# Side-chain swaps in a minibinder against a Streptomycetaceae NUDIX protein

Target, a NUDIX domain-containing protein from Streptomycetaceae: MEDPRRRIGTQVLILNQAGNSVLLVHPTYRADWTLPGGDVAPGEPIITAARRVLFDRIGLDREISHGLLGDQVPYNSNTGTPERISIVCDGGRMSVTDAAALSVPINHAPETRALEWVPIDLLPRYTEPYIERRIRAAVASIALGHRFPLLYLGEPVTVVV

Starting design, a 63-residue minibinder: SMSEEETRQDMADYYYERAWKKAKAFLKKNGKGFSPEARQAVFLAFFDQGREDLEEAARNAFS

Here is the predicted structure of the unmutated complex.
Amino acid sequence: MEDPRRRIGTQVLILNQAGNSVLLVHPTYRADWTLPGGDVAPGEPIITAARRVLFDRIGLDREISHGLLGDQVPYNSNTGTPERISIVCDGGRMSVTDAAALSVPINHAPETRALEWVPIDLLPRYTEPYIERRIRAAVASIALGHRFPLLYLGEPVTVVV
Amino acid sequence: SMSEEETRQDMADYYYERAWKKAKAFLKKNGKGFSPEARQAVFLAFFDQGREDLEEAARNAFS
Repeated sequence: MEDPRRRIGTQVLILNQAGNSVLLVHPTYRADWTLPGGDVAPGEPIITAARRVLFDRIGLDREISHGLLGDQVPYNSNTGTPERISIVCDGGRMSVTDAAALSVPINHAPETRALEWVPIDLLPRYTEPYIERRIRAAVASIALGHRFPLLYLGEPVTVVV
Repeated sequence: SMSEEETRQDMADYYYERAWKKAKAFLKKNGKGFSPEARQAVFLAFFDQGREDLEEAARNAFS
């Protein structure tokens, strides 16, 4: 008997300096924009994966120390798509100077069509509804001062790779 | 619950992540010495297969 496999995913929320725009990516395979992210590999600490996927998708390396929320997308028996537990991590705020200089390096991420600072008020134009809700909840988590530890075997993940 | 369009984009995420993983595994095993152009061609080939797989899965799910 085969059990349905579950996936652990991670995404990184980065705000501009003012905190009113979110960094989004537009992958070639999606109609809509989303947070930079990807799957957590077997045995990989979630924080490590968040730094890796951010780098893989947009060529950016940032310190990531905690999560903001977990969002469960259940197994869909009609499509066979595995259940995913997605952890949104806090990528901090980006200075005006760094935000202005940001670009996806040529040949680094062929599946990343575009990268944009999206005003939070314009999210419905960019994202499907459940992704908009996820992003707004992550922003609210920051505003409330929530910092969810992402442990590995009960310990903080402090190694930078 | 998710709409059909939301479901389609969740499916796309899954199939393209799967293709990405396959391309990385192929390049780890076989890609030493490949030029940047050759590495990109490998990713694109796996993405094309991922797109075909996604389209087939969508036909089965929503037809």

The site combined target loops, including Y29–D32, N76–P82 and I106–E111, with strand residues such as D39 and helical residues such as R57 and Y130. The binder faced it mainly through helix 1. All structures and outcomes here were computed, and none was tested experimentally.

Every swap was made in the binder, and each design was compared with the baseline, the best design up to that point.

## D10T and Y16K

In helix 1, D10 grazed target V73, T81 and Y130, while Y16 rested against target Y29. Replacing both gave a much poorer predicted binder. No reliable pose emerged, and neither swap could be blamed individually.

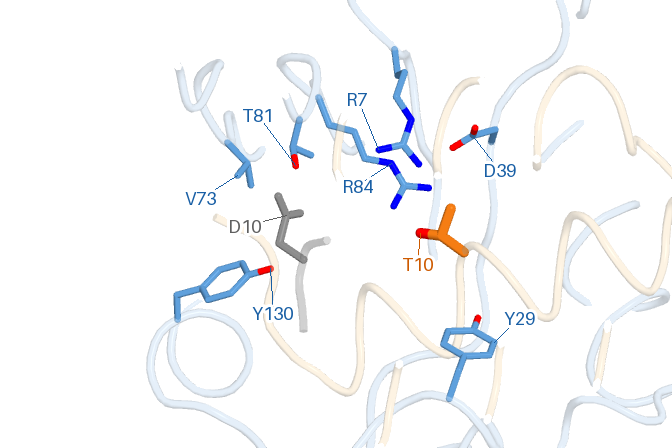
D10T overlaid on the baseline pose near target R7, Y29, V73, T81 and Y130, with the old side chain gray, the new one orange and target residues blue. These views use one predicted model apiece and draw its polar contacts as dashes; a bond that most other predictions lack is treated as absent in the text.

## A12G

A12, in helix 1, packed against target Y29. With glycine there, the design was expected to be a far weaker binder. Contact with Y29 nearly vanished, and binder Q9 lost its hydrogen bonds to target D32. The alanine methyl probably both supported the tyrosine ring and steadied the helix, which glycine tends to loosen.

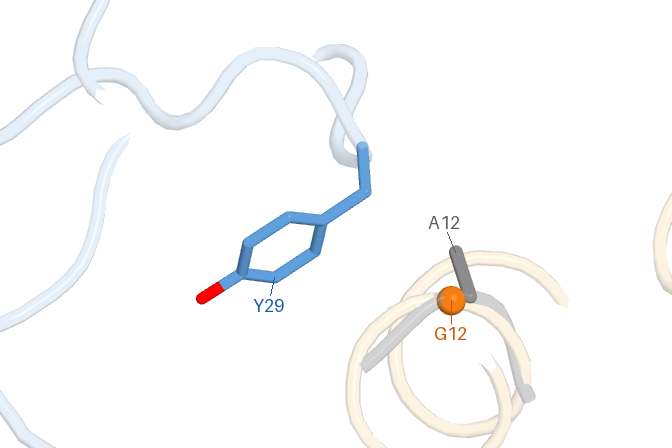
A12G beside target Y29.

## A12G and F43Y

The methyl facing target Y29 was removed again, alongside a swap at F43, a helix 2 residue with no lasting target contact. The pair came out far behind in the prediction. Y43 made no steady contact either, and the Y29 and D32 losses recurred, so A12G alone could account for the result.

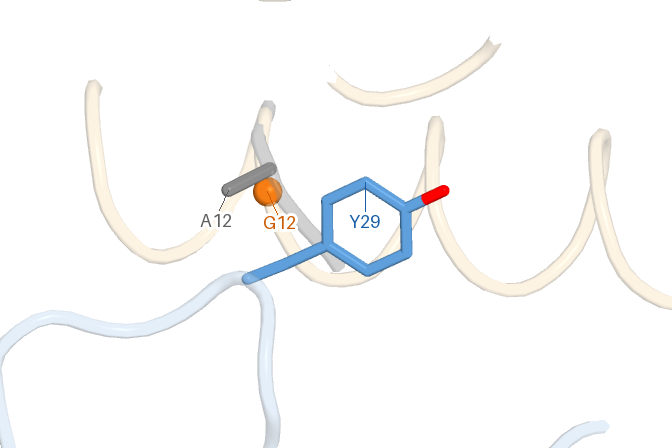
A12G and target Y29 in the double variant.

## Q40Y

Q40, in helix 2, only brushed target N107 and P110. Tyrosine made the design a poorer predicted binder. The ring packed on both residues, but binder Q9 lost its hydrogen bonds to target D32, which may have outweighed the added contact.

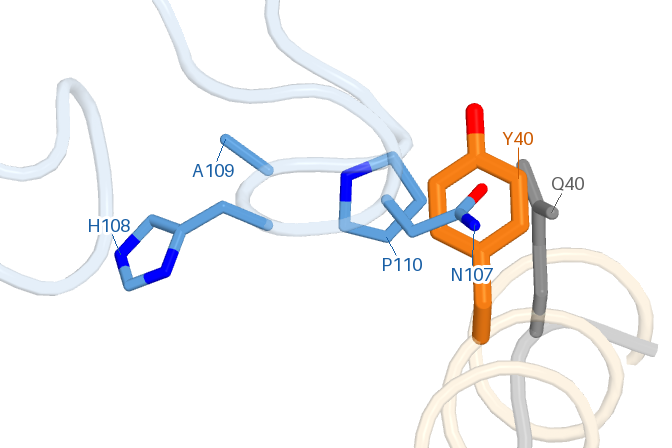
Q40Y beside target N107–P110.

## D13W and W20H

In helix 1, D13 formed a salt bridge with target R30, and W20 lay against target D56. Swapping both was expected to weaken binding greatly. The model found no dependable pose. Exchanging an arginine's acidic partner for a bulky ring was a plausible cause, although D13W was not tested alone.

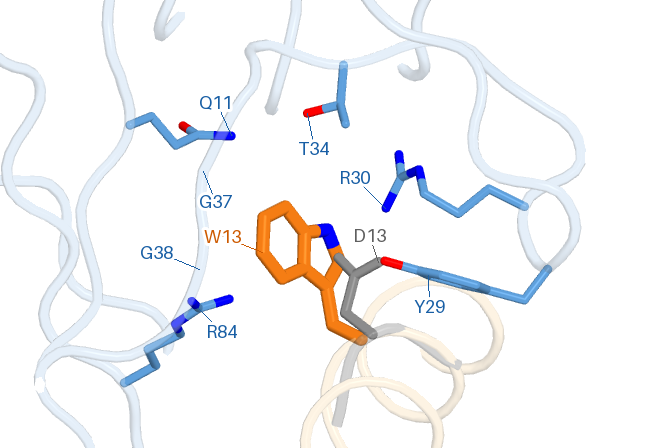
D13W overlaid on the baseline pose near target Y29, R30, T34 and R84.

## T7Q

T7, early in helix 1, made only glancing contact with target N76 and T79. The glutamine design came out ahead in the prediction and became the baseline. Q7 hydrogen-bonded to target N76 and N78, and binder Q40 settled against target P110. The longer side chain apparently let its amide, both a donor and an acceptor, reach asparagines that threonine could not engage.

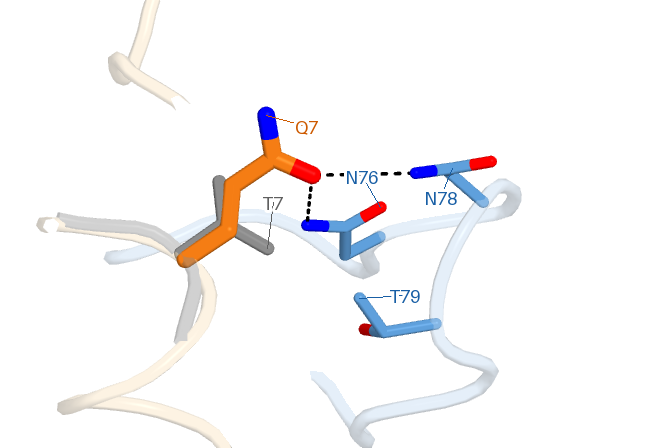
T7Q with target N76, N78 and T79.

## D10T

D10, now swapped alone, lightly touched target R7, V73, T81 and Y130. The result was a much poorer predicted binder. T10 packed on Y130, but the hydrogen bonds between binder Q9 and target D32 disappeared. The aspartate's charge may have suited the nearby R7, and a β-branched threonine may have strained the helix.

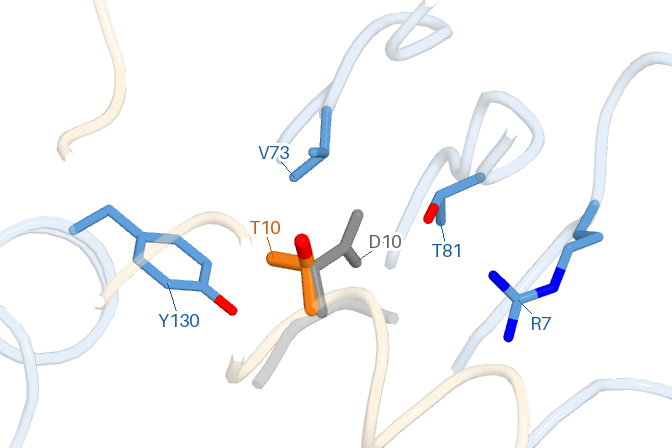
D10T among target R7, V73, T81 and Y130.

## E6Q and Y14Q

Binder E6 lay across target E128, P129 and Y130 and hydrogen-bonded to the Y130 backbone. Further along helix 1, Y14 packed on target R7, T81 and P82. With glutamine at both positions, the design fell far behind in the prediction. Q6 lost P129 and the backbone bond, while Q14 merely skimmed target G80–P82. Either loss could have mattered, and new hydrogen bonds from binder Q9 and D10 did not compensate.

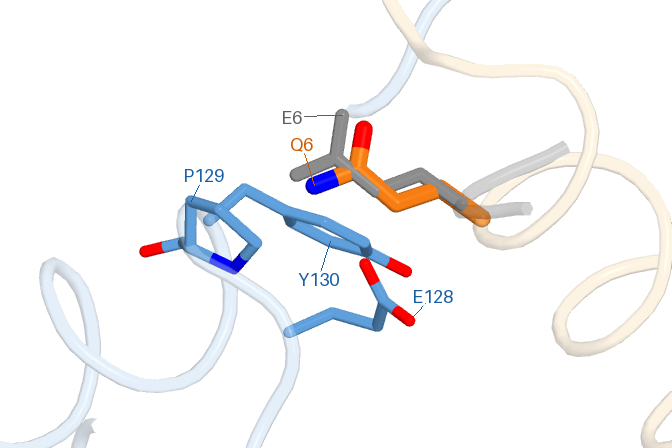
E6Q with target E128, P129 and Y130.

## M2L

M2, in the loop before helix 1, contacted target V73 and Y130. Leucine left predicted binding essentially unchanged, and the baseline stayed. L2 kept Y130 but not V73, suggesting that the V73 contact contributed little.

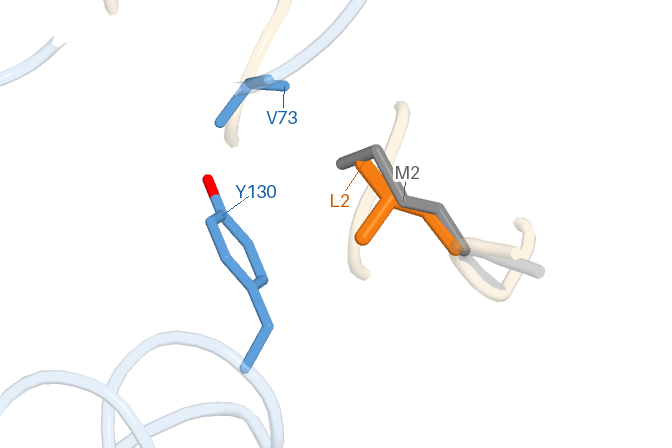
M2L with target V73 and Y130.

## Y16N and F62Y

In this baseline, Y16 packed on target Y29 and E111 and hydrogen-bonded to E111. F62, at the end of helix 2, rested on target T79. The double swap was expected to be a much weaker binder. N16 retained Y29 and hydrogen-bonded to it but lost E111, while Y62 kept T79. Binder Q9 again lost its bonds to target D32. Asparagine's poor fit in helices might have contributed, but the swaps were not separated.

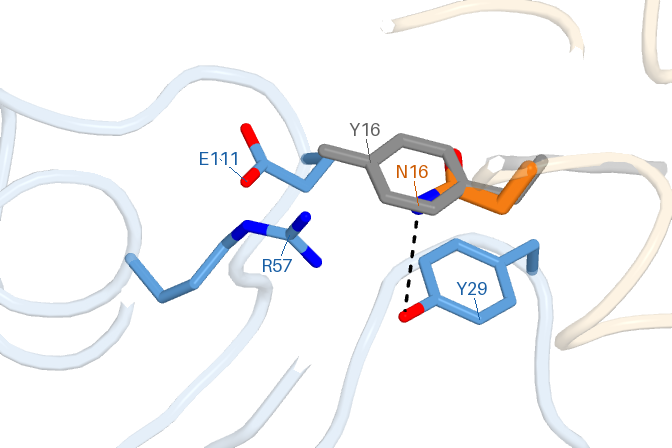
Y16N near target Y29, R57 and E111.

## Q9N and W20R

Q9 packed along target R30–D32, hydrogen-bonding to R30, D32 and the backbone of A31 and D32. W20 by now only grazed target D56, R57 and E111. Together the swaps gave a better predicted binder, which became the baseline.

The shorter N9 kept hydrogen bonds to the A31 backbone and to D32 and added one to target E128. R20 packed on R57 despite their shared positive charge, and binder Y16 lost contact with E111. Linking D32 to E128 may have helped, as may placing an arginine near acidic D56, but neither swap could be credited alone.

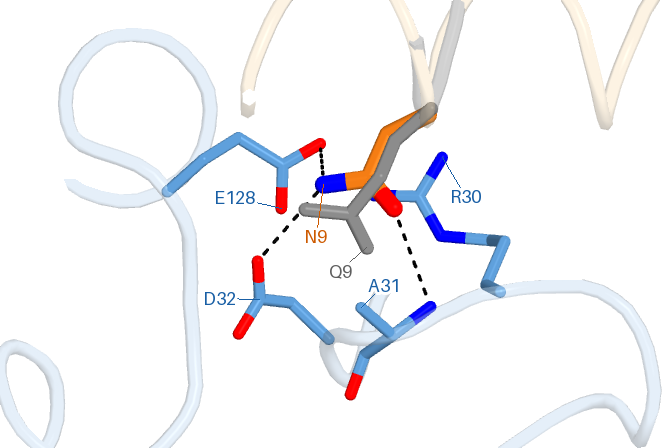
Q9N with target R30, A31, D32 and E128.

## Q40Y with Q7, N9 and R20

Q40 now hydrogen-bonded to the backbone of target N107. This time tyrosine came out level in the prediction and was not kept. It exchanged that bond for packing on target N107, H108 and P110. No loss at target D32 accompanied it, which may explain the difference from the earlier Q40Y design.

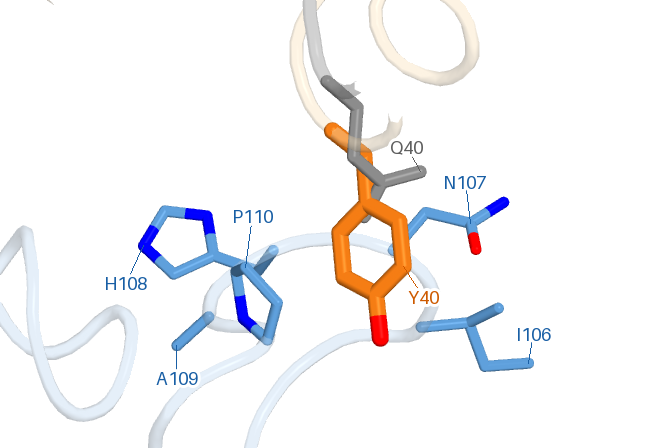
Q40Y beside target I106–P110.

## F47Y

F47, in helix 2, packed against target E111. Adding a hydroxyl made no appreciable difference to predicted binding, so F47 stayed. Y47 preserved the contact, probably because the six-membered ring remained, and binder R20 gained a hydrogen bond to target Y29.

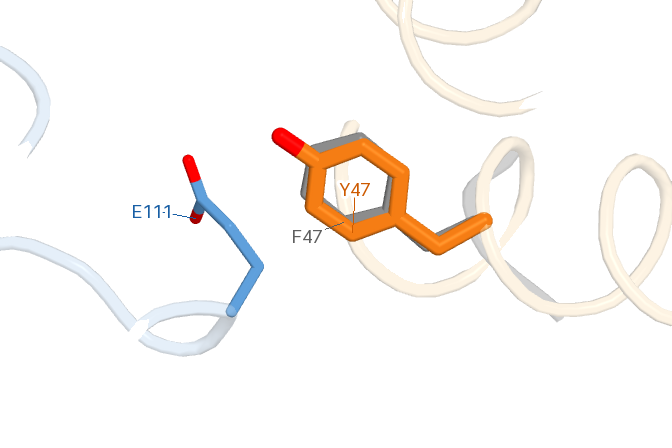
F47Y beside target E111.

## F47H

The same phenylalanine against target E111 was replaced by histidine. This design was a far poorer predicted binder and had no reliable pose. The smaller, more polar ring may have packed less well against the target or within the binder itself.

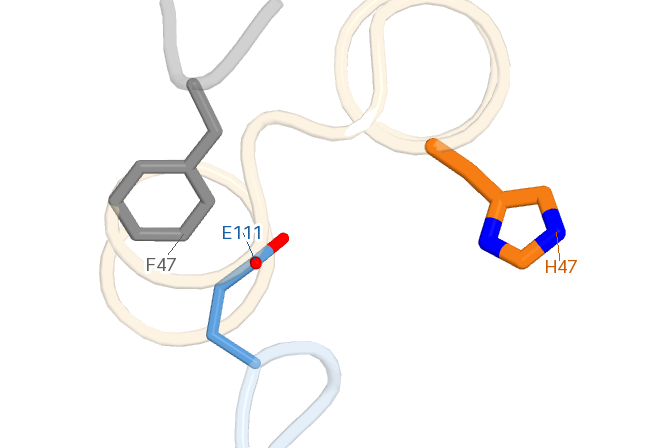
F47H overlaid on the baseline pose beside target E111.

## E5R and F47H

E5, in helix 1, sat near the like-charged target D32. Its charge was reversed alongside the swap of F47, which packed on target E111. The design finished far behind in the prediction, again without a dependable pose. Any relief of repulsion by R5 did not offset F47H, and its own effect remained unknown.

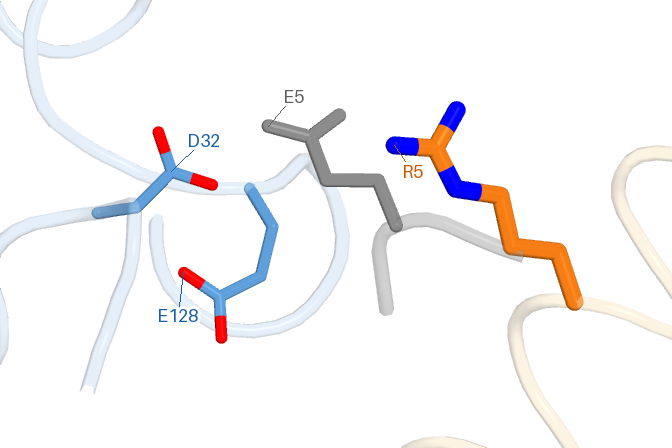
E5R overlaid on the baseline pose near target D32 and E128.

## Y16A

Y16 now packed only on target Y29. The alanine design was expected to bind about as well as the baseline, which was retained. A16 still packed on Y29, and binder R20 hydrogen-bonded to that tyrosine. The large ring therefore seemed dispensable in this background.

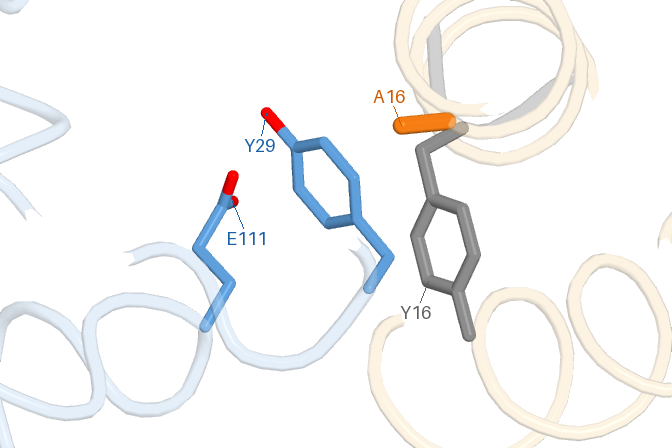
Y16A near target Y29 and E111.

## K21R and Q40L

K21, in helix 1, no longer had a steady target contact, while Q40 bonded to the target N107 backbone. The prediction placed the double swap alongside the baseline, and it was not adopted. R21 approached the like-charged target R5, and L40 packed on target N107 and P110, apparently for no net gain.

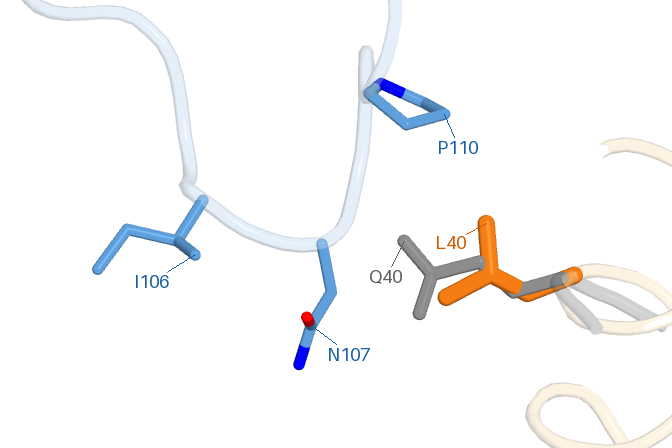
Q40L with target I106, N107 and P110.

## Q40R

Q40, the partner of the target N107 backbone, was changed to arginine. Predicted binding held steady, and the baseline stayed. R40 bonded to the backbone of target I106 instead and packed on P110, suggesting that this loop accepted several kinds of partner.

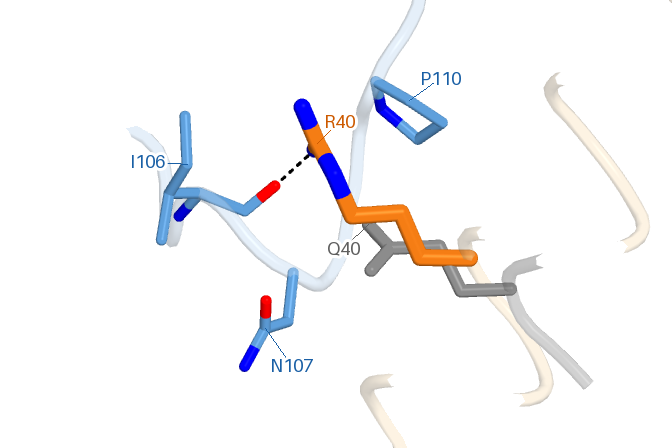
Q40R with target I106, N107 and P110.

## Final design

The best design carried T7Q, Q9N and W20R. It was expected to be a far stronger binder than the starting design, and its interface was modelled with confidence.

Final sequence: SMSEEEQRNDMADYYYERARKKAKAFLKKNGKGFSPEARQAVFLAFFDQGREDLEEAARNAFS

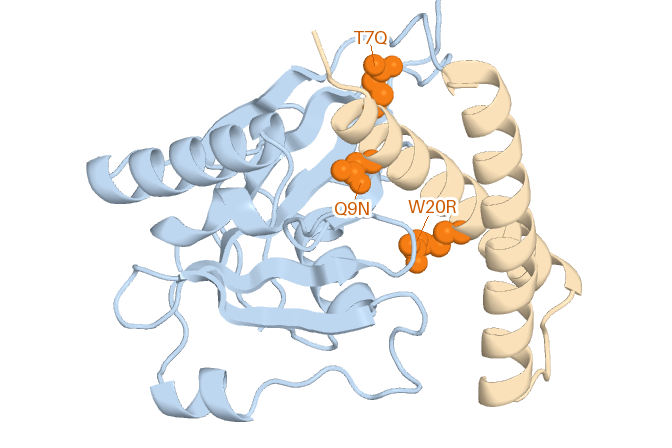
The final complex, with the target pale blue, the binder pale orange and side chains differing from the start as orange spheres.

## What the predictions favored

The predictions favored a binder whose helix 1 carried most of the interface. They preferred a long amide at position 7 for target N76 and N78, alanine over glycine at 12 for target Y29, and aspartate over threonine at 10. Asparagine at 9, linking target D32 and E128, was favored together with arginine at 20. Loss of hydrogen bonding between position 9 and D32 recurred among poorer designs.

The best design also kept E6 on target E128–Y130, Y14 on target R7, T81 and P82, and salt bridges from D13 and E17 to target R30 and R57, respectively. Their individual contributions were not isolated.

In helix 2, position 47 favored phenylalanine or tyrosine against target E111. Position 40 accepted varied side chains in the final background, and L2 and A16 were tolerated without gain. The clearest swaps to avoid, on these predictions, were D10T, A12G and F47H.